# Designing a nanobody against ThiS

The target is the thiamine biosynthesis protein ThiS from Actinomycetes.

Target sequence: MVTIVVPSVWTADRRSYFTVQEGPLFEVLRRFVAQRPECRGRVFGADGEPLMFVNVSVDDRMVPRRERAGTVVPAGSTVILISPIAGG

Starting nanobody, numbered sequentially along the chain: QVQLQESGGGLVQAGGSLRLSCAASERLSSDSTVGWFRQGPGKEREFAAAIRLKGGSTYYADSVKGRFTISRDNDKNTVYLQMNSLKPDDTAVYYCAAPKSSGGYISIDPDFYEYWGQGTQVTVSS

Predicted complex (target, then binder):
Amino acid sequence: MVTIVVPSVWTADRRSYFTVQEGPLFEVLRRFVAQRPECRGRVFGADGEPLMFVNVSVDDRMVPRRERAGTVVPAGSTVILISPIAGG
Amino acid sequence: QVQLQESGGGLVQAGGSLRLSCAASERLSSDSTVGWFRQGPGKEREFAAAIRLKGGSTYYADSVKGRFTISRDNDKNTVYLQMNSLKPDDTAVYYCAAPKSSGGYISIDPDFYEYWGQGTQVTVSS
Repeated sequence: MVTIVVPSVWTADRRSYFTVQEGPLFEVLRRFVAQRPECRGRVFGADGEPLMFVNVSVDDRMVPRRERAGTVVPAGSTVILISPIAGG
Repeated sequence: QVQLQESGGGLVQAGGSLRLSCAASERLSSDSTVGWFRQGPGKEREFAAAIRLKGGSTYYADSVKGRFTISRDNDKNTVYLQMNSLKPDDTAVYYCAAPKSSGGYISIDPDFYEYWGQGTQVTVSS
């Protein structure tokens, strides 16, 4: 299992932490969206590709956009999704 | 510059076992990853297994899962690939690889890896 951390403003109940099965990064992201369908538009574009402006970190390492397709999230890891839009 | 050296390849009968070693010329960063790739006759290089040196997390391609085990001995700067239940389709040149400096995550993409060994031939006969 892996932990997914999202901005609390993405969820109606303000939850930020979710647990999904480990594996390829895009499958991990799809599993998160399956648990929280209201977040789909925050993670994926209308074309089904991950949004460019959402930053993805695996175990405190930023994963560049070009490397995401090859990235694997092993069991016990934490994936952090970061929106560049800040309040303020 | 890190140099990687594979050893342990050879000829083995189907159902047999081999243990490959990947020795690094100097201590790899604890943040690094070591991957094993293979290239069969007339095929592209494909991912087999990888291990993160920090924490020891592993990942395996579906084609080798349950038969291959990757491990590390940090004191010897060596990563191992134990290959059991070998099949003729496992015949390939096996390469170990490491990213240049800061690959703290596992990747199946060969372009992620900067340093490559020369390869060791594994041939599985029926």

Every structure and binding outcome here comes from computation, and none has been measured.

## 1. What does R52->K + G104->T + Y105->A do to the nanobody?

It is predicted to weaken binding relative to the starting design, which is the reference until something outperforms it. In the binder's CDR3 loop, Y105 lies against target R61, V63 and T71 and hydrogen bonds to E67, whereas alanine touches only target V58. Binder K52 keeps the salt bridge to target D59, and T104 adds packing on target R61. Losing the tyrosine is the likeliest cost, though the swaps are not tested separately.

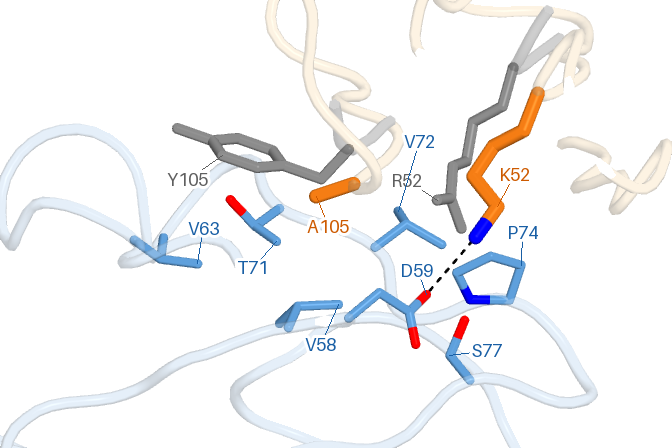
Y105->A and R52->K, with old side chains in gray, new ones in orange, and target residues including V58, D59 and V63 in blue. Each close-up shows one of several predicted models, with close polar atoms joined by dashes; the text counts only contacts that most of the models share.

## 2. How does S101->R fare?

The swap is predicted to be neutral, so the reference stays. Binder S101 has no steady partner, and arginine only grazes target P64 and E67, while binder D31 loses its packing on target R61. Such light contact apparently adds little.

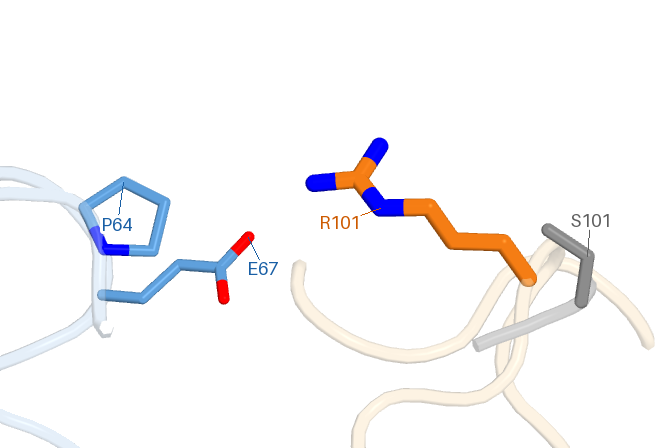
S101->R beside target P64 and E67.

## 3. What happens with Y59->H + Y105->W?

The predicted effect is negative. Binder H59 rests on target V72 as the tyrosine does. W105 retains the packing on target R61, V63 and T71 and adds V58, but loses the hydrogen bond to E67. A larger ring may not make up for the tyrosine hydroxyl, although the histidine could also be responsible.

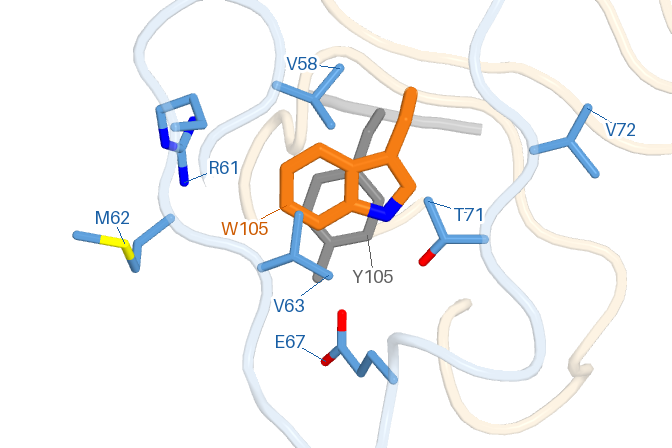
Y105->W among target V58, R61, V63, E67 and T71.

## 4. What about Y59->R + Y105->R?

This design is expected to be a much weaker binder. The model cannot place it reliably, so its contacts are unknown. Both tyrosines cover target valines, V72 and V63 respectively, and flexible, charged arginines are probably poor substitutes on those nonpolar surfaces.

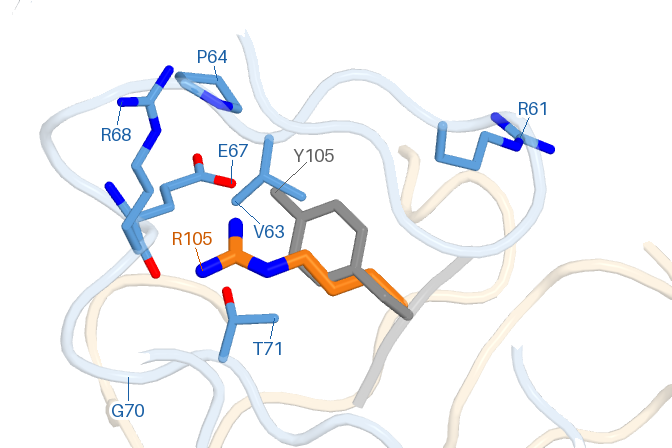
Y105->R laid onto the reference pose, near target R61, V63, E67 and T71.

## 5. What does Y105->D do alone?

It is predicted to be strongly deleterious, and no dependable binding arrangement emerges. Aspartate lacks the ring that covers target V63 and T71, and it would bring a negative charge near target E67, the tyrosine's hydrogen-bond partner. This single swap shows that the modelled interface depends on binder position 105.

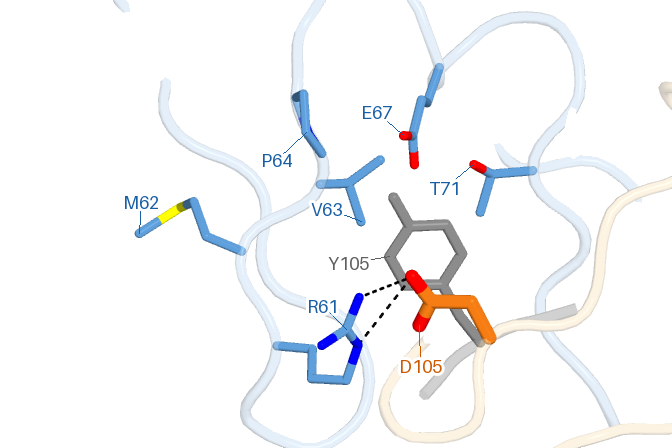
Y105->D with target R61, V63, E67 and T71.

## 6. How does I106->V compare?

By the model, this design is less likely to bind. The backbone hydrogen bond with target V72 survives, but the side chain now rests on target P74 instead of V72. Valine is one carbon smaller and may fill this nonpolar patch less well.

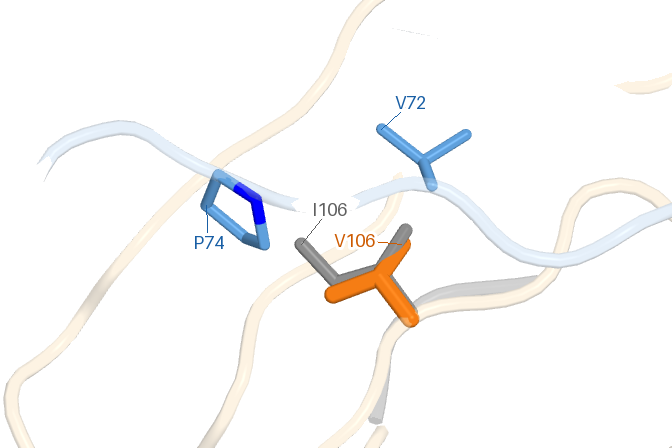
I106->V next to target V72 and P74.

## 7. What follows from S107->F + F112->E?

The pair is predicted to weaken binding greatly, leaving the nanobody's placement uncertain. In the reference, binder S107 hydrogen bonds to the backbone of target G70, and binder F112 lies on target E67. A bulky ring at 107 may not fit, and glutamate at 112 could repel E67.

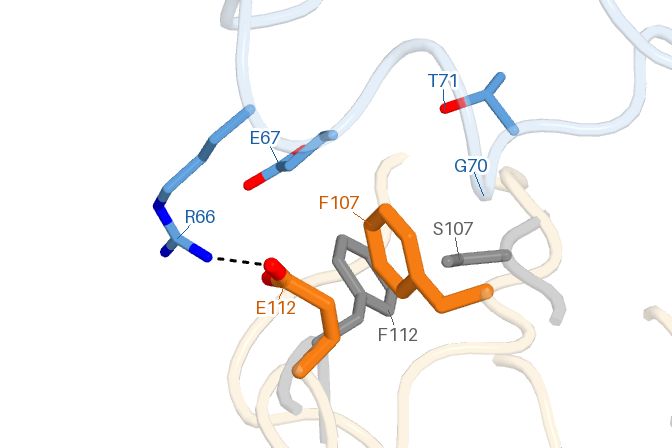
S107->F and F112->E near target R66, E67, G70 and T71.

## 8. Where does D31->Y + S102->G + D109->P lead?

Predicted binding is about unchanged, and these swaps are not kept. Binder Y31 gives up the aspartate's salt bridge and packing with target R61, while G102, like serine, only brushes that residue. P109 sits more fully on target G70, but binder S107 loses its hydrogen bond there.

In CDR2, binder R52 gains packing on target P74 and a hydrogen bond to S77, and binder S57 bonds to the backbone of target A75. The gains and losses plausibly cancel.

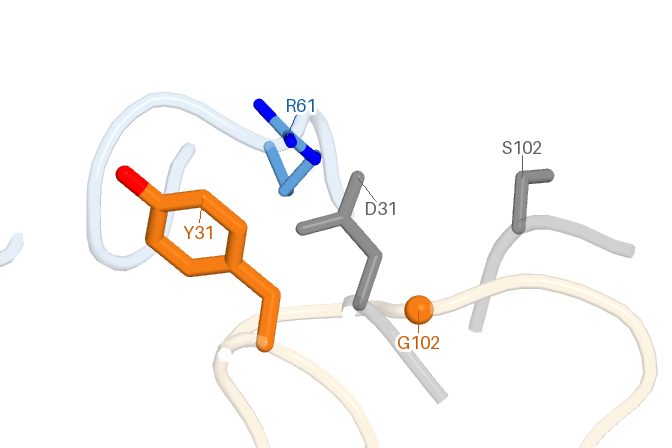
D31->Y and S102->G beside target R61.

## 9. What is the effect of S102->Q + I106->D + I108->T?

The predicted effect is strongly negative, with no trustworthy structure for the complex. In the reference, binder I106 and I108 lie against target V72 and G70 respectively, each also making a backbone-to-backbone hydrogen bond. Charged or polar replacements probably undermine this close pairing, since such groups are costly to remove from water.

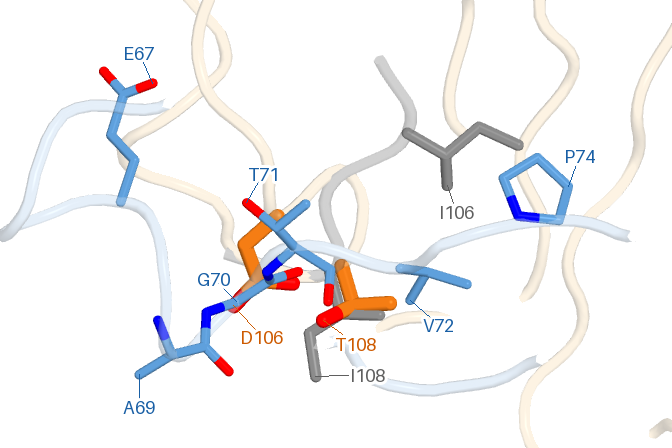
I106->D and I108->T laid onto the reference pose, near target G70, V72 and P74.

## 10. How does S101->R + I106->L + D109->K fare?

It is predicted to strengthen binding and becomes the reference. Binder L106 preserves the backbone bond and packing with target V72. K109 lies against target G70, which the aspartate hardly reaches, and binder Y105 adds target V58. R101 packs on target R61 despite their like charges, while binder D31 stops doing so.

Because S101->R alone is neutral, the benefit may come from the other swaps or from the combination.

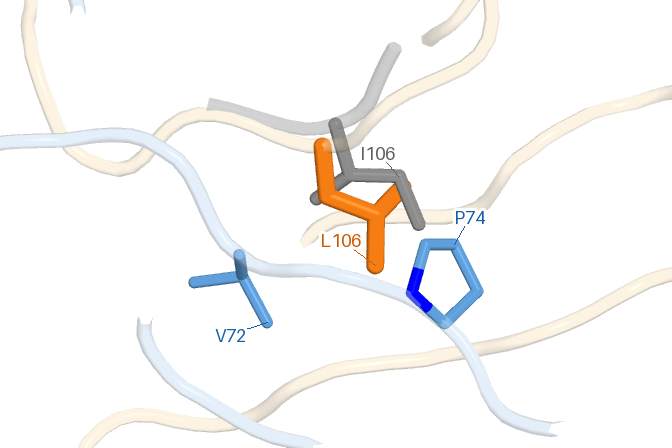
I106->L beside target V72 and P74.

## 11. What does R52->N + L106->I + I108->R do?

The combination is predicted to be deleterious against the new reference. Binder N52 loses the arginine's salt bridge to target D59 and its packing on P74. I106 keeps the contacts with target V72, and R108 adds hydrogen bonds to the backbone of target A69 and G70, plus packing on V72. The loss at 52 may outweigh these additions, or arginine may suit 108 less well than its contacts suggest.

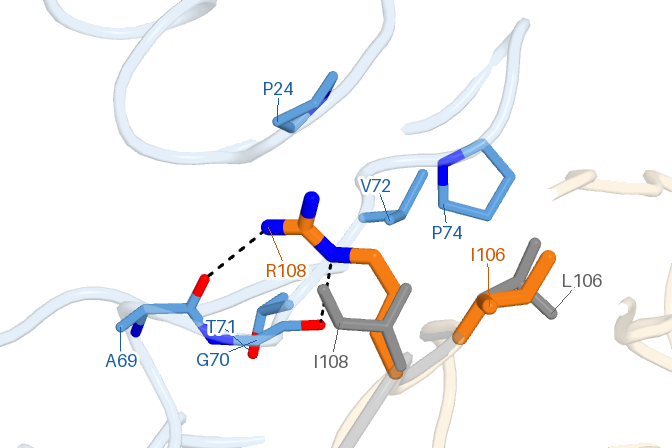
I108->R and L106->I near target A69, G70, V72 and P74.

## 12. What happens with S107->T?

The model makes this design far less likely to bind and finds no settled position for it. Binder S107 only skims target G70 in the reference, so lost contacts do not explain so large an effect. It sits between two residues that bond to the target backbone, where threonine's extra methyl group may crowd or distort the pairing.

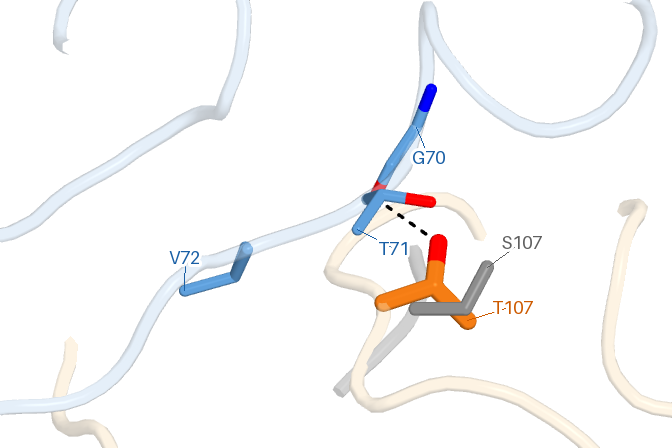
S107->T alongside target G70, T71 and V72.

## 13. How does G103->P + L106->I + K109->S compare?

It is expected to be a weaker binder. Binder P103 still brushes target R61 but no longer V58, and S109 scarcely reaches target G70, where lysine packs. I106 keeps its contacts with target V72 and adds P74. The shorter side chain at 109 or a loop stiffened by proline could be the cost, but no swap is isolated.

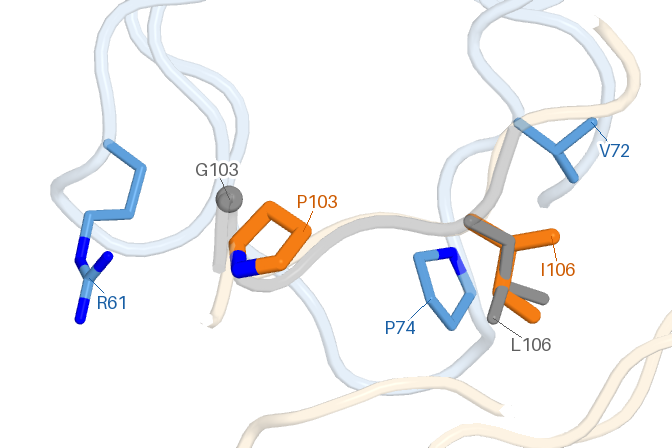
L106->I and G103->P with target R61, V72 and P74.

## 14. What about Y59->F + Y105->R + S107->K?

Predicted binding weakens sharply, and the new contacts cannot be assigned. Binder F59 retains a ring that could cover target V72, making the other swaps more suspect. R105 removes the tyrosine that engages target V58, V63, T71 and E67, and K107 puts a long, charged chain where even threonine is poorly tolerated.

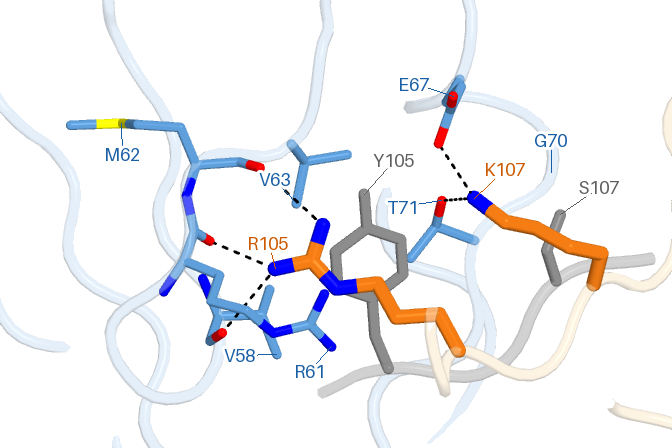
Y105->R and S107->K among target V58, V63, E67, G70 and T71.

## 15. What follows from R52->W + R101->D + L106->M?

These swaps are predicted to be highly deleterious. Binder W52 loses the contacts with target D59 and P74. D101 finds no steady partner, although its charge might seem to suit target R61. M106 keeps its backbone bond but shifts its packing from target V72 to P74.

Binder Y105 also gains target P64 while losing V58 and the bond to E67, and binder S102 loses its backbone bond to target R61. This suggests a wider disturbance of CDR3.

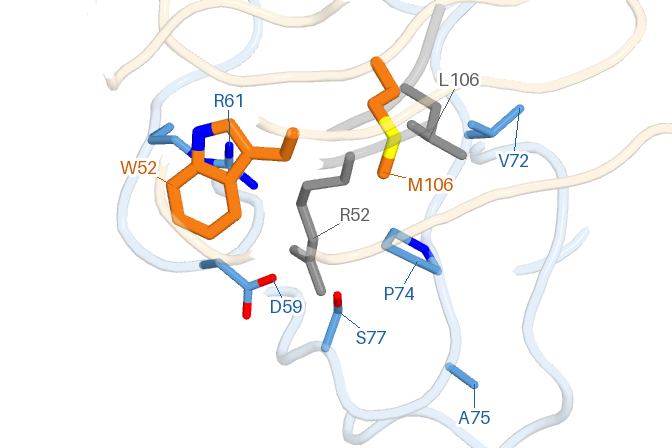
L106->M and R52->W near target D59, V72 and P74.

## 16. What is the effect of T33->S?

The predicted effect is positive, and this design replaces design 10 as the reference. Neither side chain at this CDR1 position touches the target steadily, and binder L106 loses its packing on target V72, so the contacts do not explain the gain. An indirect effect on loop shape is possible.

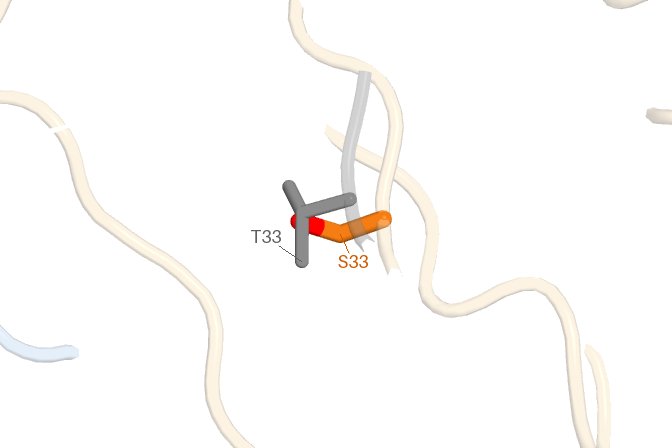
T33->S, with no target residue close enough to draw.

## 17. What does S102->Q + G103->T do?

The pair is predicted to be beneficial and is carried forward. Binder Q102 keeps the backbone hydrogen bond to target R61, and T103 lightly touches target V58 as well as R61. Binder D31 now forms a salt bridge with target R61, while binder R101 no longer holds its positive charge close to it. The swaps may therefore help by improving the arrangement of nearby charges, though neither can be credited alone.

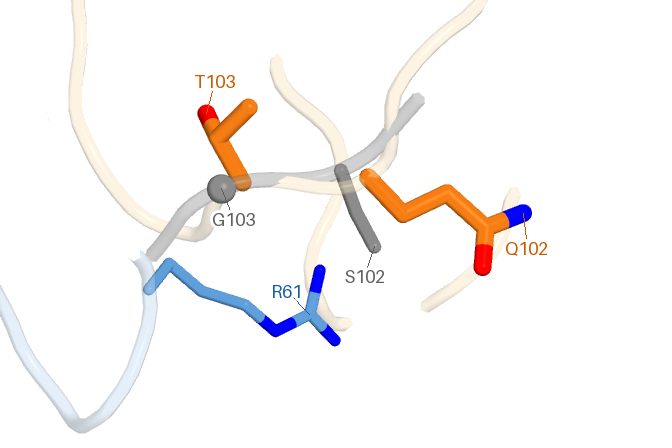
S102->Q and G103->T beside target R61.

## The resulting nanobody

Design 17 is the best overall and is expected to be a far stronger binder than the start, with a confidently modelled interface. It carries T33->S + S101->R + S102->Q + G103->T + I106->L + D109->K.

Final sequence: QVQLQESGGGLVQAGGSLRLSCAASERLSSDSSVGWFRQGPGKEREFAAAIRLKGGSTYYADSVKGRFTISRDNDKNTVYLQMNSLKPDDTAVYYCAAPKRQTGYLSIKPDFYEYWGQGTQVTVSS

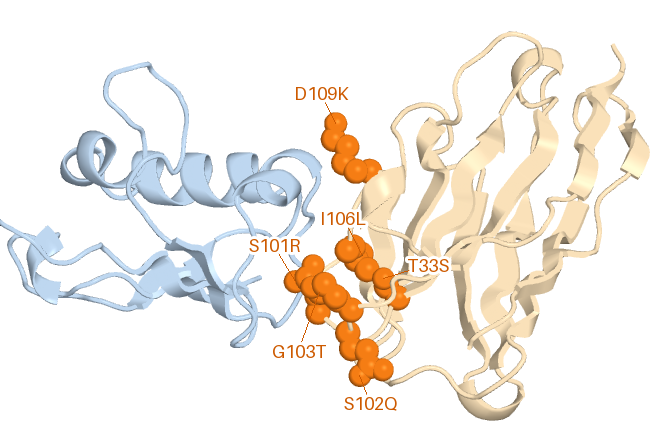
The whole final complex, with the target in pale blue, the binder in pale orange and side chains that differ from the start as orange spheres.

## What does ThiS want from a binder?

The predictions favor an interface built on binder positions 105 to 108. Tyrosine at 105 offers a ring for target V58, V63 and T71 and a hydrogen bond to E67. Nonpolar L106 and I108 pair their backbones with target V72 and G70. Between them, a small serine at 107 bonds to the target backbone at G70.

Around this core, the favored design sets binder Y59 on target P24 and V72, binder R52 and S57 on target P74, binder K109 on target G70, and binder F112 on target E67. Salt bridges join binder D31 to target R61 and binder R101 to target E67, though the value of these surrounding contacts is not isolated. Binder S33 and the Q102 and T103 pair are also favored, apparently for indirect reasons.

The predictions argue against aspartate at 105, valine at 106 and even slight enlargement at 107. On evidence from combined swaps, they also disfavor other replacements of Y105, removal of R52, charged or polar residues at 106 and 108, and an acidic residue at 112 facing target E67.